Researcher: The target is excinuclease ABC subunit A from Caulobacteraceae, possibly a single domain of it: MPLALIVALAPSVSTTALAAGRDDRINFPVADVLNNPEFKDKLPAGVRFYFGSQKGRVSKTLGETHTNKKTNAFKKSDKTACEWAMLSALIAIGEDARSRGGNAVVGIKSNYKGDETVSNDTYVCGAGGIMAGVALKGTVAVVR

The starting design is a 73-residue minibinder: GSSSRARRMMMRVLDAWIDDDGDERRFRRRVRAFVAAFSPEEIARSLRVAAAMLDRDNAAEFLSKFLRVVRSQ

Backbone model:
């Protein structure tokens, strides 16, 4: 690594204290993503999502799944950016479920930046000016 | 100009980091192209602008991953 590049970049590392972007924690309705007609064809086919204490008729479990998704929020409302990030997170855990022979993810909770939040009908999104993020945890399962 | 080009390329680097799904190949490729194209001073200025657009946690993560690519090559 050239020494001149190392020297020039050192102030940039020390100036992360000048970061001014926001990270607002917002609870948004899960239904706004699951029932969005634009997202309907993007969600993994044949996978059901159960949040918090919602009960599916679980016949077996196939292990834990988790994801952390970001999306570009530039010139989008917080709600719009967060819905795209949540869609990405649902796709990730749903595809993981299908890959293991499951048809559901149960016990889904938010885990944004390691902070677990359990809700049957909302998810947590961290919203900023240029990015939004959603993190989910859950259990892959077979439901009837 | 050069300043506009550096800003556009840095935004592409940042976008690759935002959209990264665990596969860092596109991010690493864009970082390498950016540092090959601009002076250390332009790189530092562009990084400060990018970091200012992020919260502290994300700015620290972005800068750490950017510098890791630079140091690995």
């Amino acid at each position: 690594m050239p020494l001149a590049l190392i020297v020039a970049l050192a102030p940039s590392v020390s100036t992360t204290a000048l970061a001014a972007g926001r990270d607002d924690r917002i609870n948004f309705p899960v239904a706004d993503v699951l029932n969005n007609p634009e997202f309907k064809d993007k969600l993994p086919a044949g996978v059901r999502f159960y949040f918090g204490s919602q009960k599916g008729r679980v016949s077996k479990t196939l292990g834990e799944t988790h994801t952390n998704k970001k999306t570009n929020a530039f010139k989008k409302s917080d709600k719009t950016a967060c819905e795209w990030a949540m869609l990405s997170a649902l796709i990730a855990i749903g595809e993981d479920a299908r890959s293991r022979g499951g048809n559901a993810v149960v016990g889904i909770k938010s885990n944004y930046k390691g902070d677990e939040t359990v809700s049957n009908d909302t998810y947590v999104c961290g919203a900023g000016g240029i990015m939004a993020g959603v993190a989910l945890k859950g259990t892959v399962a077979v439901v009837r | 100009g050069s300043s506009s080009r550096a800003r556009r390329m840095m935004m592409r680097v940042l976008d690759a980091w935002i959209d990264d799904d665990g596969d860092e190949r596109r991010f690493r490729r864009r970082v390498r192209a950016f540092v090959a194209a601009f002076s250390p001073e332009e790189i530092a200025r562009s990084l400060r602008v990018a970091a200012a657009m992020l919260d502290r946690d994300n700015a620290a993560e972005f800068l750490s991953k950017f510098l890791r690519v630079v140091r690995s090559q």

How does it sit?

Modeller: All structures and binding outcomes here are computed predictions, not laboratory measurements. On the binder's first helix, L14, W17 and I18 cover a patch formed by target K70, T71, N72, I130 and M131. Binder A52 and L54 form backbone hydrogen bonds with target A20 and G21, while binder D55 and D57 pair with target K113. The third and fourth helices rest against the target's N-terminal stretch, including L5 and L9.

Researcher: What does D15F/A52G do?

Modeller: This mutant is more likely to bind, by the model, and becomes the best design so far. Binder D15 hydrogen bonds to target N72, whereas phenylalanine lies against target N72, F74 and I130, plausibly suiting that partly hydrophobic surface. Glycine at 52 keeps the backbone bond to target A20, though not to G21. This comparison cannot divide the credit.

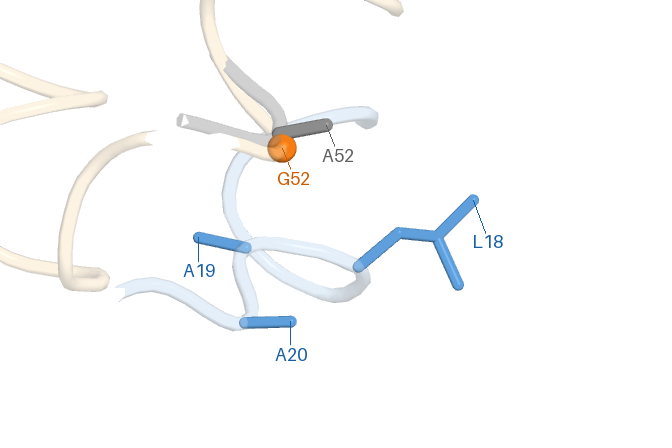
A52G near target L18, A19 and A20, with the old side chain gray, the new one orange and target residues blue. Each close-up shows one of several predicted models, with close polar atoms joined by dashes; the text follows the consensus of the predictions, so the two can differ.

Researcher: With those carried forward, what about F15H/I43T/R48A/M53L?

Modeller: The modelled interaction gets much weaker, and the binder shifts. Histidine at 15 only grazes target N72, giving up F74 and I130, and binder I18 loses target N72. In the third helix, T43 meets target I6, A48 makes little contact, and L53 stays on target I130. Losing the phenylalanine's packing is a plausible cause, though not an isolated one.

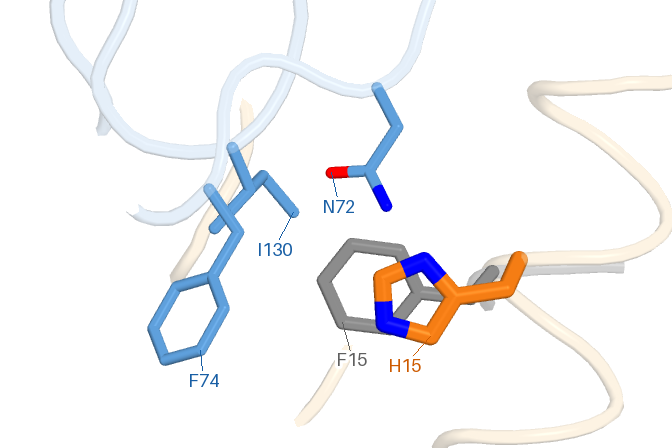
F15H beside target N72, F74 and I130.

Researcher: And L47T/L54T/D55H/D57W?

Modeller: It is predicted to destabilize the complex severely. No reliable placement emerges, so the new contacts are unknown. The replaced side chains supply packing from binder L47 to target S12, hydrophobic cover from binder L54 over target I130 and M131, and two salt bridges to target K113. Removing all that together may be too much.

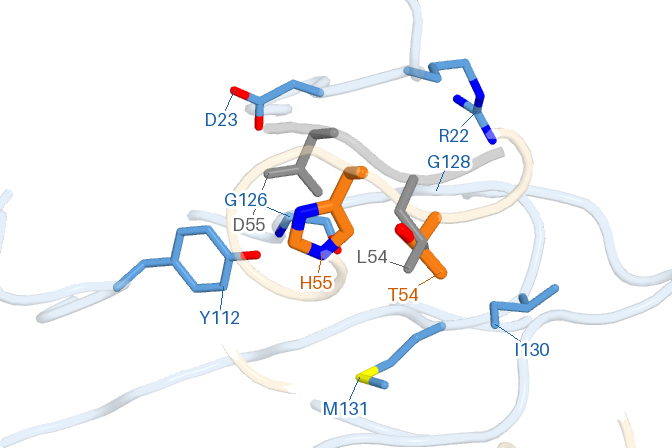
D55H and L54T among target R22, D23, Y112, I130 and M131.

Researcher: How does A44E/L67A fare?

Modeller: The modelled interaction is essentially unchanged, and neither change is kept. Position 44 trades a backbone hydrogen bond to target S12 for glancing contact with target M1 and L9. Alanine at 67, in the fourth helix, no longer reaches target L9. Those original contacts appear dispensable here.

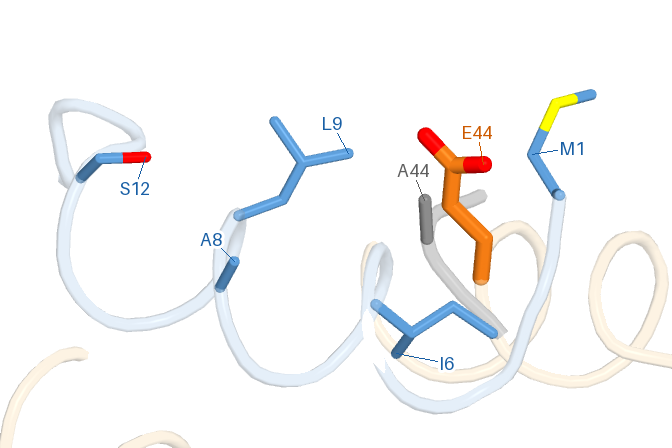
A44E near target M1, A8, L9 and S12.

Researcher: What about I18V/R56H?

Modeller: That mutant is less likely to bind, by the model. Valine, one carbon smaller, holds target T71 and M131 but loses N72 and I130. Histidine at 56 keeps the arginine's contact with target T16 and adds a hydrogen bond to its backbone, so underfilling at 18 seems the likelier problem.

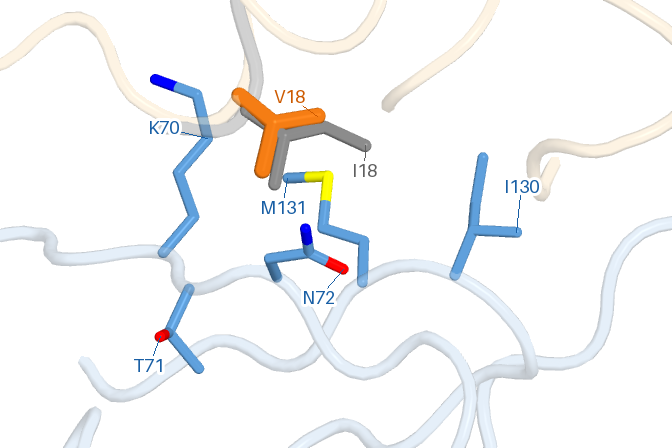
I18V against target T71, N72, I130 and M131.

Researcher: And I18L/D19A?

Modeller: The modelled interaction weakens here too. Leucine keeps target N72 and M131 but loses T71 and I130, while alanine at 19 gives up only a faint touch on target N72. Nearby, binder F15 leaves target I130, and binder W17 loses target M131 and its hydrogen bond to target K70. Leucine and isoleucine are the same size, which suggests that shape matters at 18.

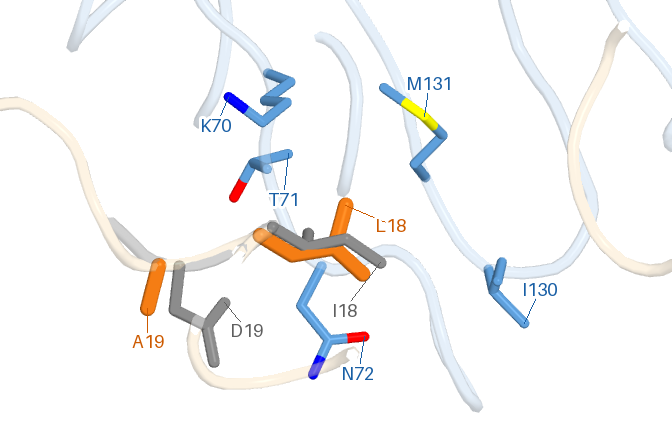
I18L and D19A with target K70, T71, N72, I130 and M131.

Researcher: What happens with A44E/R48A/M53L/L67A?

Modeller: It is about as likely to bind, by the model, so the best design so far stands. Leucine takes over methionine's contact with target I130, a conservative hydrophobic swap. Binder E44 loses the bond to target S12, binder A48 and A67 merely skim the target's helical stretch, and binder L63 picks up target T15.

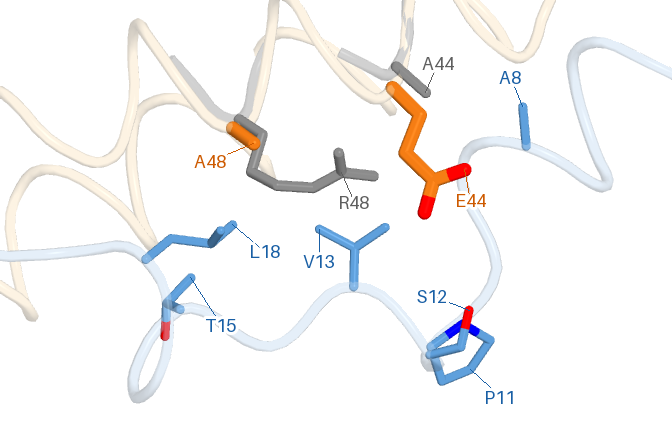
A44E and R48A along target P11, S12, T15 and L18.

Researcher: And R48E/R71W?

Modeller: Predicted stability stays about level, and the mutant is set aside. Position 48 makes only marginal contact with either charge, which may explain the tolerance. At 71, arginine's contact with target M1 gives way to tryptophan's with target I6.

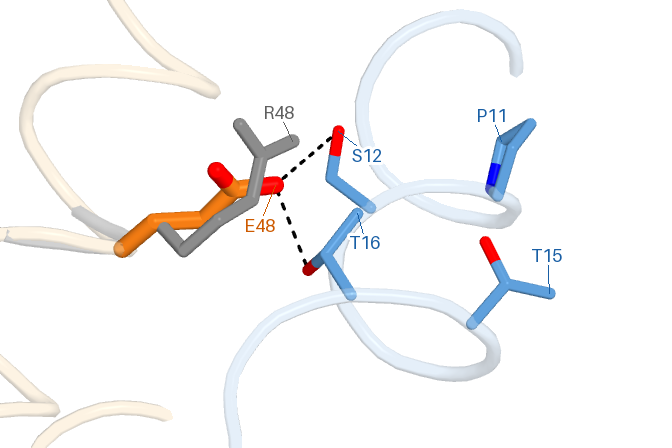
R48E near target P11, S12, T15 and T16.

Researcher: What does L47I/R48E/A51V/D57E give?

Modeller: There is no real change in the modelled interaction, so nothing carries forward. Binder E48 and V51 settle against target L18, with the valine also reaching target A19. However, isoleucine at 47 leaves target S12, and glutamate at 57 touches target K113 without the salt bridge. Gains and losses may cancel.

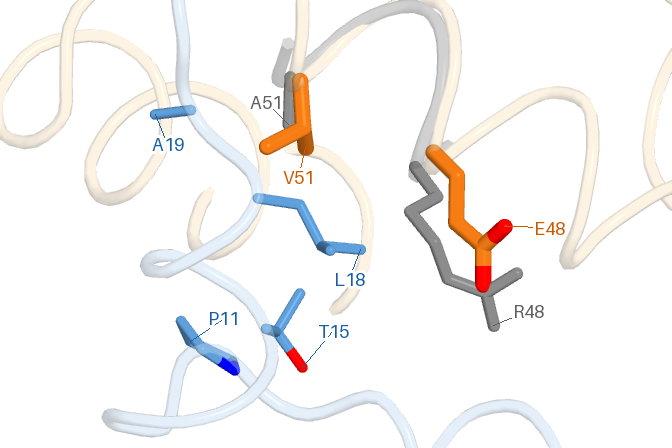
A51V and R48E beside target T15, L18 and A19.

Researcher: How about E24P/A44E/M53L/D55S?

Modeller: This set is predicted to stabilize the complex, and all four changes join D15F/A52G in the best design so far. Binder D55 pairs with target K113 but also sits near target D23, a like charge; neutral serine plausibly relieves that repulsion. Target K113 also leaves binder D57, taking a hydrogen bond from binder N58 and a salt bridge from binder E61 instead. Binder L53 stays on target I130, and binder E44 makes little contact. Proline at 24 has no steady target contact but might stiffen its loop. No single change is isolated as the cause.

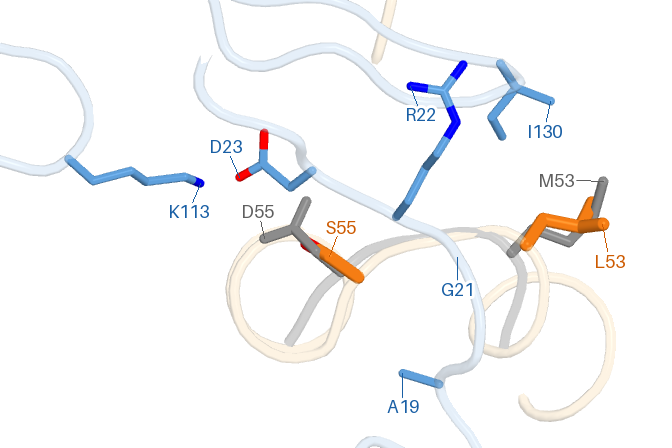
D55S and M53L with target G21, R22, D23, K113 and I130.

Researcher: From that design, what does E44D/L47F/L53Y/A60H do?

Modeller: The modelled interaction holds steady, and the changes are not adopted. Tyrosine at 53 rests on target I130, as leucine and methionine do, so several large side chains seem acceptable there. Binder F47 reaches target V13, while binder D44 and H60 make little or no contact.

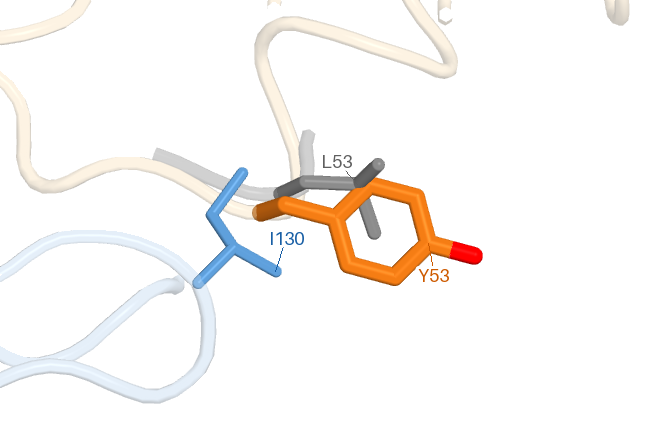
L53Y against target I130.

Researcher: And F15R/I18S/A60T/L67T?

Modeller: By the model, binding becomes less likely. Arginine at 15 lies along target N72 and F74, and serine at 18 gains a backbone bond to target T71, but both lose target I130. Binder D21 also loses its salt bridge to target K69, and both threonines only brush the target. New hydrogen bonds, including those from binder D20 to target K70, apparently cannot replace the hydrophobic packing.

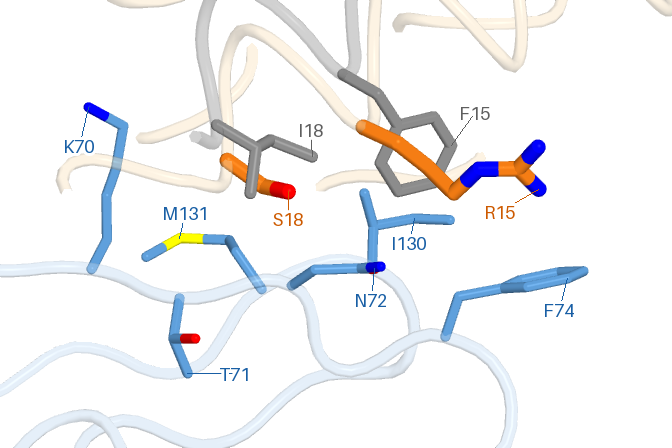
I18S and F15R among target T71, N72, F74, I130 and M131.

Researcher: What about M9R/F15D/V49A/L53M?

Modeller: It is predicted to destabilize the complex. Restoring aspartate at 15 recovers the hydrogen bond to target N72 but sacrifices packing against target I130, again suggesting a preference for phenylalanine. Methionine at 53 keeps its contact. Positions 9 and 49 have no steady target contact before or after, though they could affect the binder's fold.

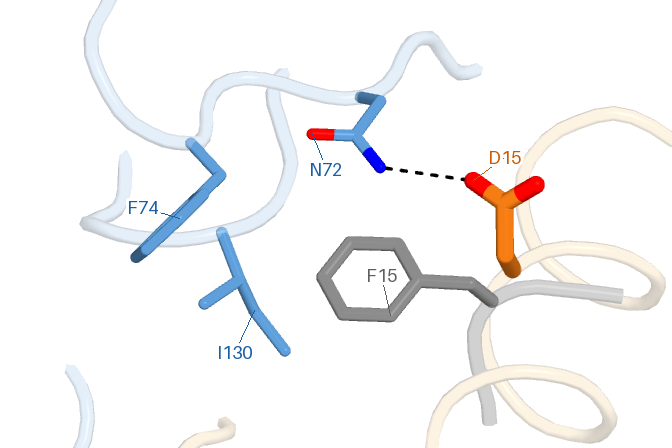
F15D beside target N72, F74 and I130.

Researcher: How does S3A/I43T/R48E/L67A compare?

Modeller: The modelled interaction gets weaker. Position 48 moves from target L18 to V13, position 67 lets go of target L9, and binder E61 loses its salt bridge to target K113. Binder A3 and T43 make no lasting contact. R48E and L67A each appear in neutral mutants of the earlier design, so the contacts identify no single culprit.

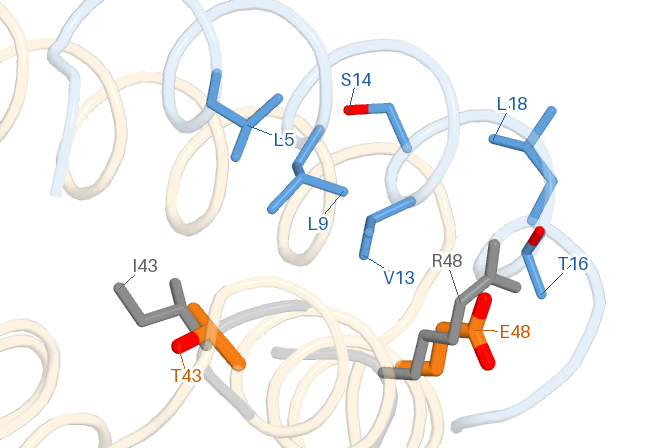
R48E and I43T along target L5, L9, V13 and L18.

Researcher: And W17Q/D20Q/I43F/G52M?

Modeller: That mutant is far less likely to bind, by the model. Glutamine at 17 loses tryptophan's packing against target K70 and M131, along with the backbone hydrogen bond to that lysine. Methionine at 52 loses the backbone bonds to target A20 and G21, perhaps because its bulk prevents a close approach. Binder L14 and I18 also come off target I130, while binder Q20 and F43 find no steady partner.

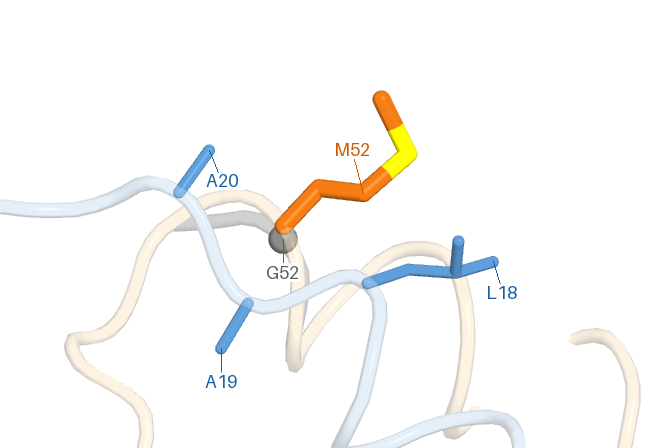
G52M near target L18, A19 and A20.

Researcher: What does D20Q/L54I/N58E/Q73Y do?

Modeller: The modelled interaction weakens sharply, and the binder changes position. Glutamate at 58 forms a salt bridge with target K113, but puts negative charge near target D23. Isoleucine at 54 still covers target I130, yet both it and binder G52 lose their backbone bonds to target A20. Repulsion and a disturbed loop are both plausible causes; positions 20 and 73 hardly engage the target.

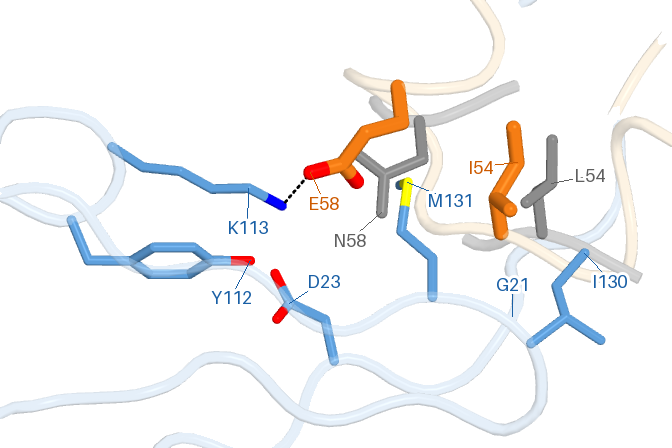
L54I and N58E with target G21, D23, K113, I130 and M131.

Researcher: And I43P/L47F/R48F/N58R?

Modeller: It is predicted to destabilize the complex greatly, leaving no trustworthy bound arrangement to inspect. Before the changes, binder N58 hydrogen bonds to target K113 and lies against target M131, and binder R48 rests on target L18. Arginine at 58 might crowd its site or repel the lysine, and proline might distort the third helix, but both ideas are conjecture.

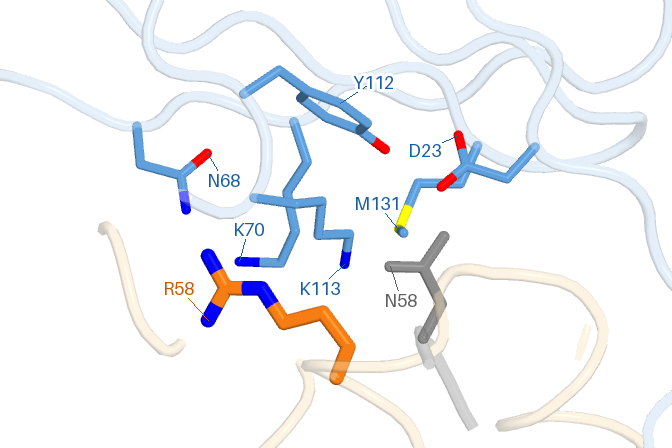
N58R, laid onto the earlier design's pose, near target D23, K70, K113 and M131.

Researcher: Which design is best overall?

Modeller: The one carrying D15F/E24P/A44E/A52G/M53L/D55S. By the model it is far more likely to bind than the start, and its interface is predicted with confidence. Its sequence is: GSSSRARRMMMRVLFAWIDDDGDPRRFRRRVRAFVAAFSPEEIERSLRVAAGLLSRDNAAEFLSKFLRVVRSQ

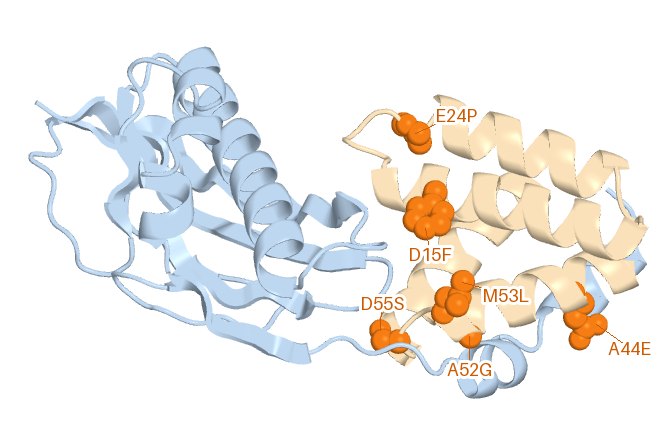
The final complex, with the target pale blue, the binder pale orange and side chains that differ from the start as orange spheres.

Researcher: What does this target want from a binder?

Modeller: The predictions favor hydrophobic cover around target I130 and M131, supplied by binder L14, F15, W17, I18 and L54, with a large side chain such as leucine at 53. Every mutant replacing binder F15, W17, I18 or L54 fares worse, even with similar side chains, though always alongside other changes.

They also favor a small residue at 52, with backbone bonds from binder 52 and 54 to target A20 and G21. Near target D23, neutral binder S55 and N58 appear preferable, leaving binder E61 to pair with target K113. Binder positions 44, 48, 67 and 71, facing the target's N-terminal stretch, are often more forgiving. On this evidence, avoid polar replacements in the hydrophobic patch, bulk at 52, either charge at 58, and acidic side chains beside target D23.